# Shaping a minibinder against a fruit fly superoxide dismutase

Our target was extracellular superoxide dismutase [Cu-Zn] from Drosophila melanogaster: AQTRNMPIQAIAYLIGPVQSDNTQVKGNVTFTQNDCGQNVHVRVQLEGLKEGKHGFHIHEKGDLTNGCISMGAHYNPDKVDHGGPDHEVRHVGDLGNLEANSTGIIDVTYTDQVITLTGKLGIIGRGVVVHELEDDLGLGNHTDSKKTGNAGGRIACGVIGIK

Our starting design was a minibinder of 74 residues: QNYYVSDDYSEEEKAEIRFLKRQNIQKKFKAMLGDPEYIKRKGISKAEIEYAKKFVKRVEKEVKKYKKLGLLPQ

A model of the two together, with the target as the first chain:
């Protein structure tokens, strides 16, 4: 059958180091895909962030052995340039920015039409990372715009598991 | 190429799915471009706006081309 009765779900528990101002980013990212080939719904519930935009990406490796650094680069199986989530040229892992409110909270749901939870290039078992700075979506004048979006350090991360 | 298409589909089906996904993005960009309050509230950069405008026009040309070739309904 090409359709399924039950949605596929994945979840990552994200946690970061205690920062210099004694804050710590933590929370959950939940992924839901109603059927193979359908868009993925992404629910992000995070706290402890500075107000403003933060880069948000799927990274290649679900590897926490050296904190968030061991997760490697953005998940980029097509070996293309970094872009925004609505750009035709983007890493599979390029989910753009999250916006934290004045109390440091993100609680948002949206859809993405590139990531998938199933198949050879599914994201289960890979990493998800929240960055310190805004992702310029590959449109900036910085040397790193086409690689990382110049989003800065990794302030929280987690491994994407089956829910 | 855009990676969101399963290998289970034929090449013709993959092309159709990719085209539908481009049309989905076009609709999103059109909605954004027509909503200056959203642009201001979300801090959408000038570069993002220019990207969106170019993308919308490119997909419009693609749709017109396919309609002339009889590959899409009028």

Let's begin with the site, which was mostly loops. The binder's first helix lay against the target's acidic Asp86 and Glu88 and polar Gln113. Its second helix reached target Lys53, and its third met His87, Glu88 and Leu139. All the structures and verdicts here came from computation, and none from an experiment.

Each candidate was built on the incumbent, the best design so far, and its mutations were carried forward only if it took the incumbent's place.

## 1. p.Tyr3Phe

We start in the binder's N-terminal loop, where p.Tyr3Phe removed the hydroxyl from a tyrosine with no lasting hold on the target. This candidate outperformed the start in silico and became the incumbent. Phe3 settled against target Val114, although binder Ile25 lost touch with target Gln113. The less polar ring probably suited the valine better.

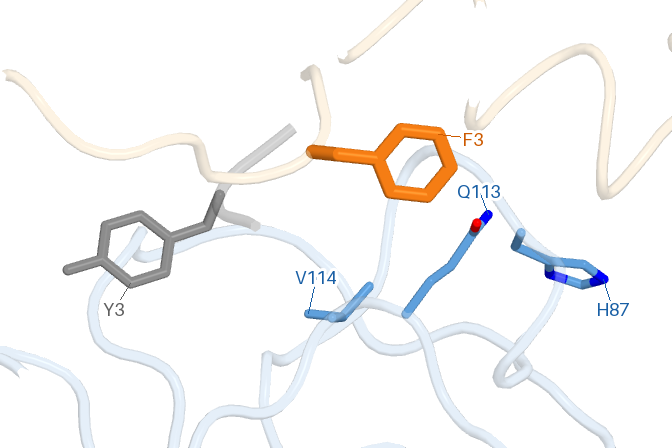
Here is p.Tyr3Phe, with the old binder laid onto the new pose, the old side chain gray, the new one orange, and target His87, Gln113 and Val114 blue. Throughout, dashed lines are the polar contacts of just the one model drawn; some don't hold up in repeat predictions, and the text doesn't count them.

## 2. p.Lys21Asn

In the first helix, p.Lys21Asn shortened a lysine that rested on target Gln113 and hydrogen-bonded with it. The result was a poorer predicted binder. Asn21 found no consistent partner, and binder Phe3 left target Val114. Asparagine was likely too short to span the gap.

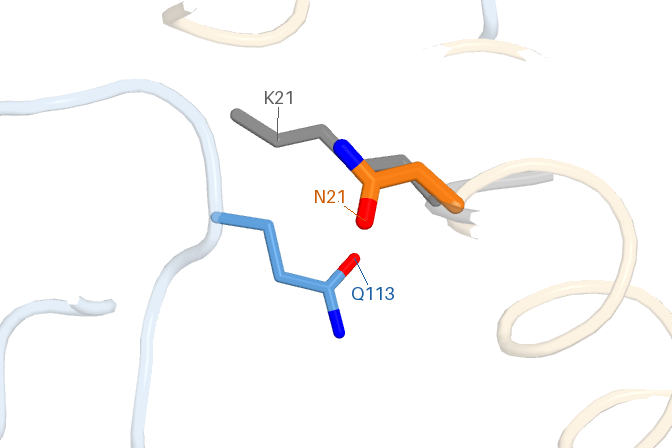
The mutation p.Lys21Asn is shown with target Gln113.

## 3. p.Glu48Trp

Over in the third helix, p.Glu48Trp replaced a glutamate that only grazed target Leu137 and Leu139. This candidate came out far behind in the prediction. It could not be placed reliably on the target, so we have no new contacts to interpret. Perhaps the bulky indole did not fit.

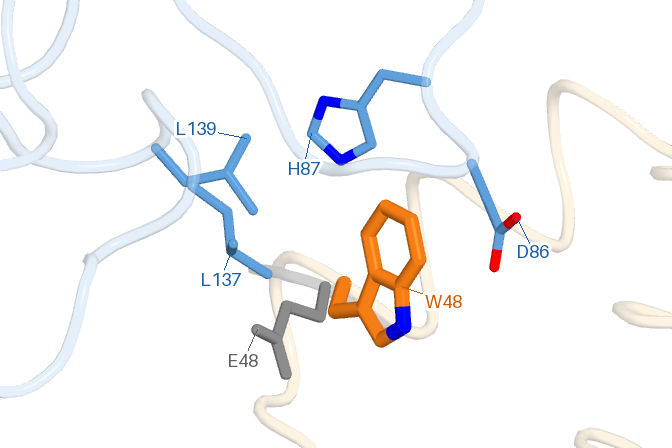
This view shows p.Glu48Trp with target Asp86, His87, Leu137 and Leu139.

## 4. p.Glu11Pro, p.Lys21Arg and p.Arg58Lys

Next, p.Glu11Pro, p.Lys21Arg and p.Arg58Lys arrived together. In the first helix, Glu11 had no regular target partner and Lys21 held target Gln113; in the third, Arg58 formed a salt bridge with target Glu88.

The prediction was essentially a tie, and the incumbent stayed. Pro11 remained out of contact, Arg21 still engaged Gln113, and Lys58 kept the bridge. The two basic swaps apparently preserved the chemistry, though opposing effects could have cancelled.

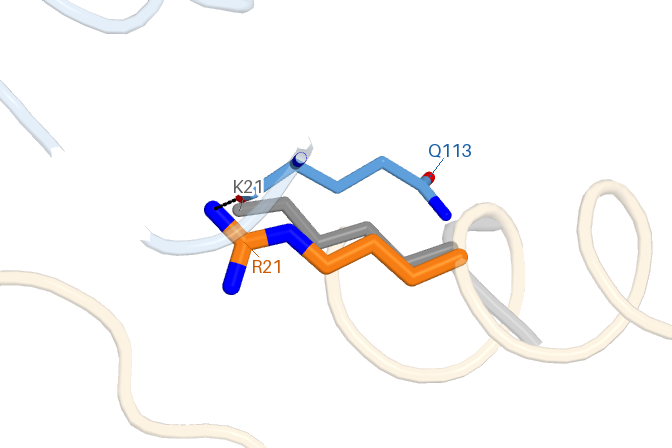
Here p.Lys21Arg appears with target Gln113.

## 5. p.Lys21Arg, p.Phe29His and p.Lys42Phe

This time p.Lys21Arg came with p.Phe29His and p.Lys42Phe. Beforehand, Lys21 engaged target Gln113, Phe29 on the same helix leaned on target Asp86, and Lys42 in the second helix hydrogen-bonded through its backbone to target Lys53.

The combination was a better predicted binder, and all three mutations were kept. Arg21 now hydrogen-bonded to the target backbone at His87 and Glu88. His29 stayed against Asp86 and added a hydrogen bond to its backbone, which a phenyl ring cannot offer. Phe42 retained the Lys53 bond. The new bonds plausibly helped, but we cannot credit any one mutation.

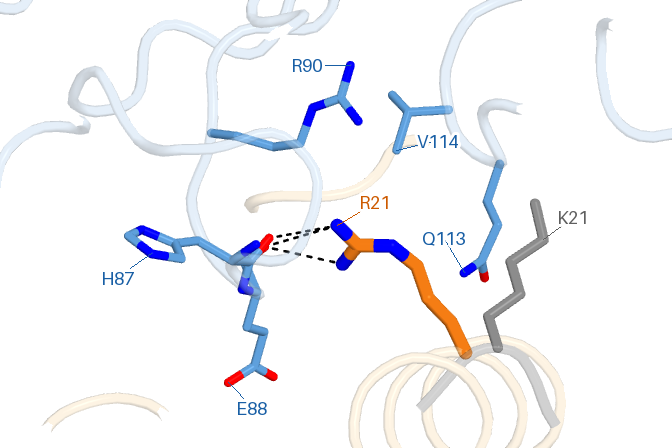
Target His87, Glu88, Arg90, Gln113 and Val114 are drawn around p.Lys21Arg.

## 6. p.Lys57Pro

With p.Lys57Pro we return to the third helix, at a lysine that made no sustained target contact. The candidate underperformed in silico. Pro57 had no partner either, yet binder Arg21 lost its bonds to the backbone of target His87 and Glu88. Proline lacks the amide hydrogen that a helix relies on, so a local distortion may have spread to the interface.

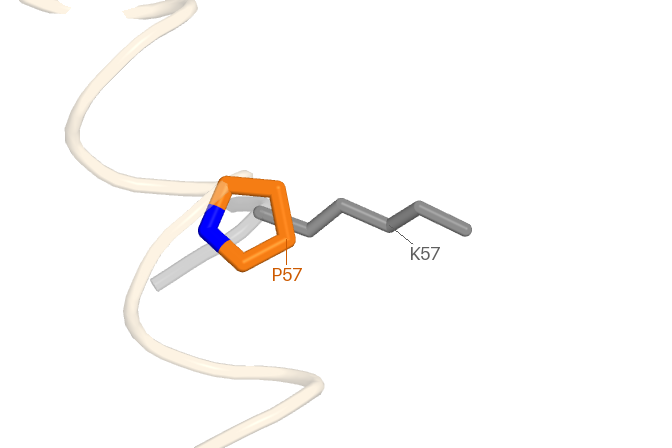
No target residue lies close enough to be drawn with p.Lys57Pro.

## 7. p.Lys28Leu

In the first helix, p.Lys28Leu replaced a lysine that formed a salt bridge with target Asp86. This was a far poorer predicted binder. Leu28 merely brushed target Asp86 and Gln113, while binder Arg21 lost its bond to target Glu88 and sat near the similarly charged target Arg90. Leaving the aspartate without its positive partner was the likely cost.

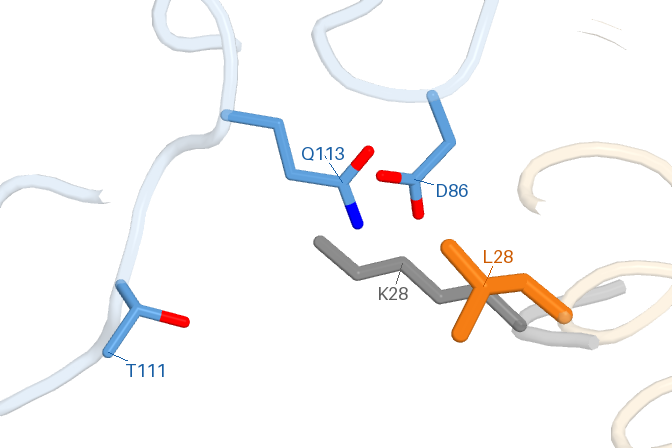
We see p.Lys28Leu with target Asp86, Thr111 and Gln113.

## 8. p.Asn24Tyr

One helical turn earlier, p.Asn24Tyr enlarged a residue that hardly reached target Gln113. The candidate came out slightly ahead in the prediction and became the incumbent. Tyr24 both lay against Gln113 and hydrogen-bonded to it. The binder also shifted: its Asn2 gained bonds to target Gly37 and Gln38, while its Phe3 and Tyr4 left target Val114 and Lys120, respectively. That trade may explain the small margin.

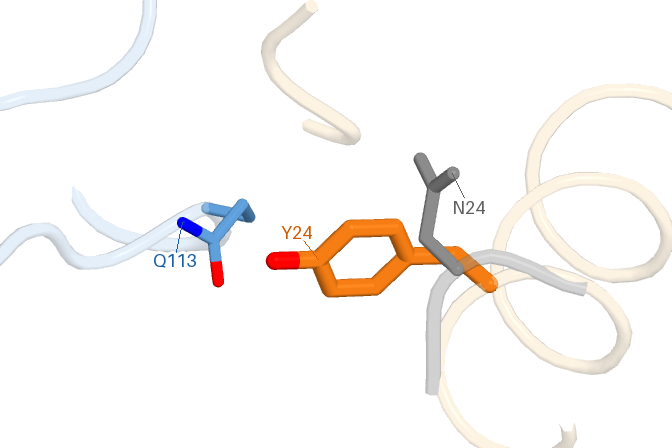
The close-up shows p.Asn24Tyr and target Gln113.

## 9. p.Asn2Tyr

Back in the N-terminal loop, p.Asn2Tyr changed an asparagine whose side chain hydrogen-bonded to the target backbone at Gln38 and Ile115, and whose own backbone bonded to target Gly37 and Asn39. The mutation was expected to hurt. Tyr2 kept only the Gly37 backbone bond, and binder Phe3 lost its backbone pairing with target Gln113. A large ring probably could not reproduce the small amide's geometry.

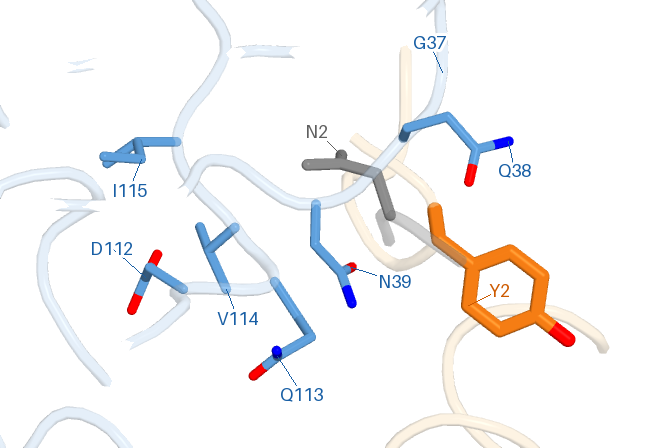
Around p.Asn2Tyr are target Gly37, Gln38, Asn39 and Asp112 through Ile115.

## 10. p.Tyr24Ser

Then p.Tyr24Ser put a small hydroxyl-bearing residue in place of the tyrosine that covered target Gln113 and bonded to it. In silico, it underperformed the incumbent. Ser24 kept a hydrogen bond but not the packing, and the binder moved, taking its Asn2 away from target Gly37. This suggests that the ring itself helped set the pose.

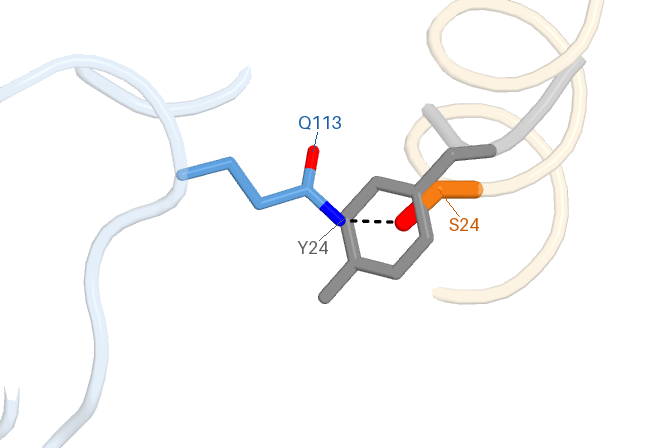
Target Gln113 is drawn beside p.Tyr24Ser.

## 11. p.His29Tyr

Further along that helix, p.His29Tyr exchanged the histidine that rested on target Asp86 and hydrogen-bonded to its backbone. The prediction put this candidate behind. Tyr29 made both of those contacts too. Elsewhere, binder Ile25 left target Glu88 while other contacts formed, so the interface offered no clear explanation.

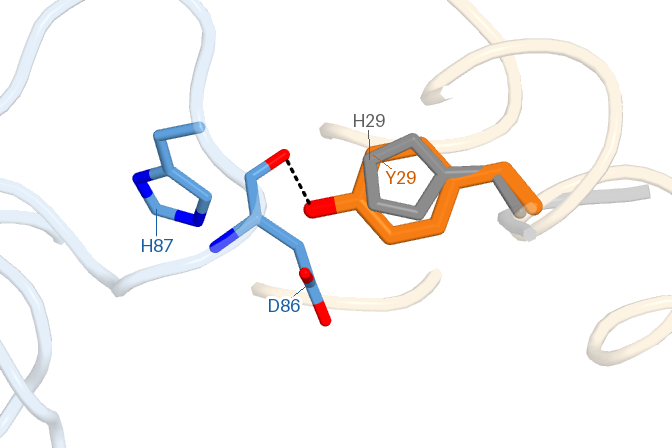
This is p.His29Tyr with target Asp86 and His87.

## 12. p.Asn2Ser, p.Phe3Lys and p.Arg22Tyr

Now consider p.Asn2Ser, p.Phe3Lys and p.Arg22Tyr together. Asn2 had held the target loop around Gly37, Phe3 had paired its backbone with target Gln113, and Arg22 in the first helix had formed a salt bridge with target Glu88.

They made a poorer predicted binder. In the altered pose, Ser2 had no stable partner, Lys3 lay against target Asp78, and Tyr22 hydrogen-bonded to Glu88 without pairing its charge. Both the displaced loop and the missing bridge may have contributed, but we cannot separate them.

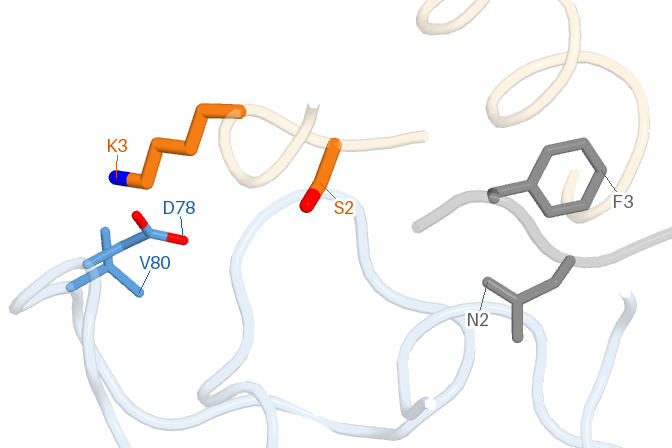
With the old binder laid onto the new pose, p.Asn2Ser and p.Phe3Lys appear beside target Asp78 and Val80.

## 13. p.Gln1Tyr, p.Tyr4Gln and p.Lys28Tyr

Another set combined p.Gln1Tyr, p.Tyr4Gln and p.Lys28Tyr. Gln1 had skimmed target Gly37, Asn39 and Gln113, Tyr4 had nestled against target Thr116 and Leu121, and Lys28 had paired with target Asp86.

This candidate underperformed in silico. Tyr1 bonded through its backbone to Asn39. Gln4 stayed on Leu121 and bonded to the backbone of target Val114, but lost Thr116. Tyr28 touched Asp86 without a salt bridge. That lost charge fits what we saw with leucine, although the other mutations could share the blame.

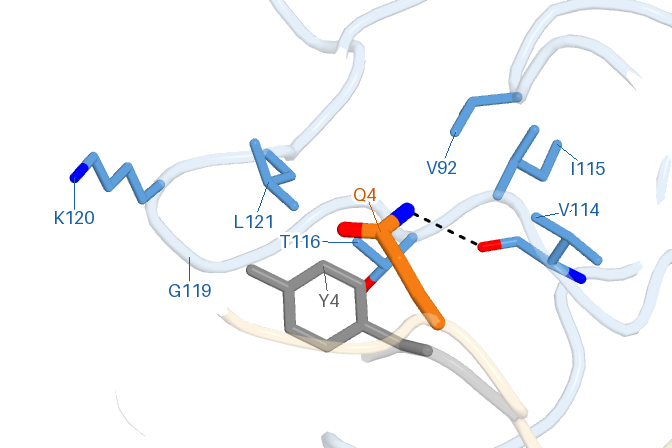
The view of p.Tyr4Gln includes target Val114, Thr116, Lys120 and Leu121.

## 14. p.Gln1His

At the binder's tip, p.Gln1His replaced the glutamine that lightly met target Gly37, Asn39 and Gln113. The candidate came out slightly behind in the prediction. His1 made similarly faint contacts, and binder Ile25 slipped off target Glu88. Nothing at the tip clearly accounted for the difference.

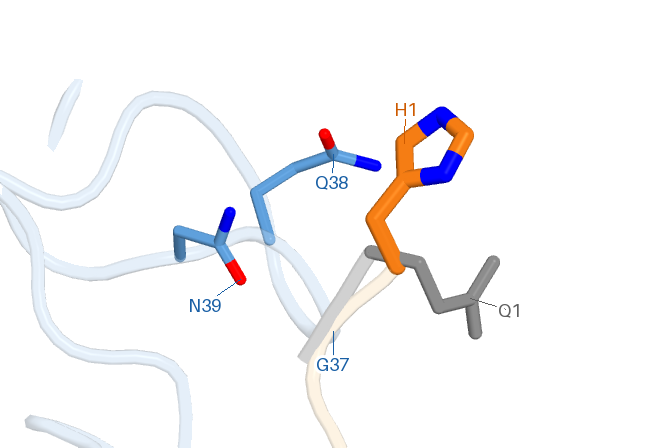
Here p.Gln1His is shown with target Gly37, Gln38 and Asn39.

## What the predictions favored

The best design overall was candidate 8, a far better predicted binder than the start, with a confidently modelled interface. It carried p.Tyr3Phe, p.Lys21Arg, p.Asn24Tyr, p.Phe29His and p.Lys42Phe.

Its sequence was: QNFYVSDDYSEEEKAEIRFLRRQYIQKKHKAMLGDPEYIKRFGISKAEIEYAKKFVKRVEKEVKKYKKLGLLPQ

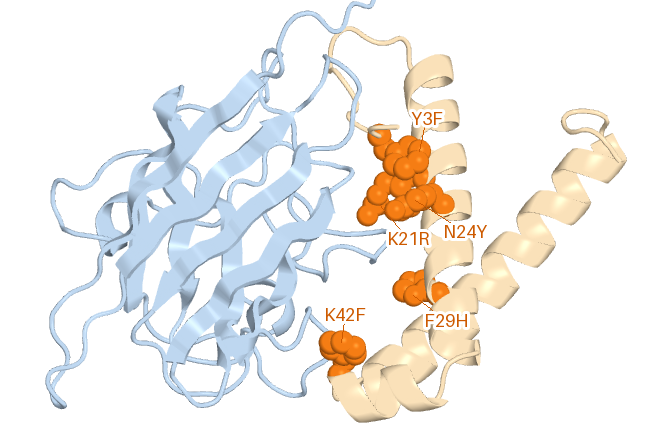
The whole final complex shows the target in pale blue, the binder in pale orange, and side chains that differ from the start as orange spheres.

So what did this target want? The predictions favored positive side chains facing its acidic loop: binder Lys28 at Asp86, and binder Arg22 and Arg58 at Glu88. Along the binder's first helix, they preferred a long, basic hydrogen-bond donor at 21, histidine over tyrosine at 29 and, narrowly over asparagine, a tyrosine at 24 to cover target Gln113.

In the binder's N-terminal loop, they favored a small amide at 2 to bond with the target backbone and phenylalanine at 3, with Tyr4 resting on target Thr116 and Leu121. In its third helix, Ala47, Glu48 and Tyr51 gathered around target Leu139.

The predictions argued against removing the charge at binder position 28 or putting tryptophan at 48 most strongly. They also discouraged proline at 57, a short side chain at 21, serine at 24 and a bulky ring at 2.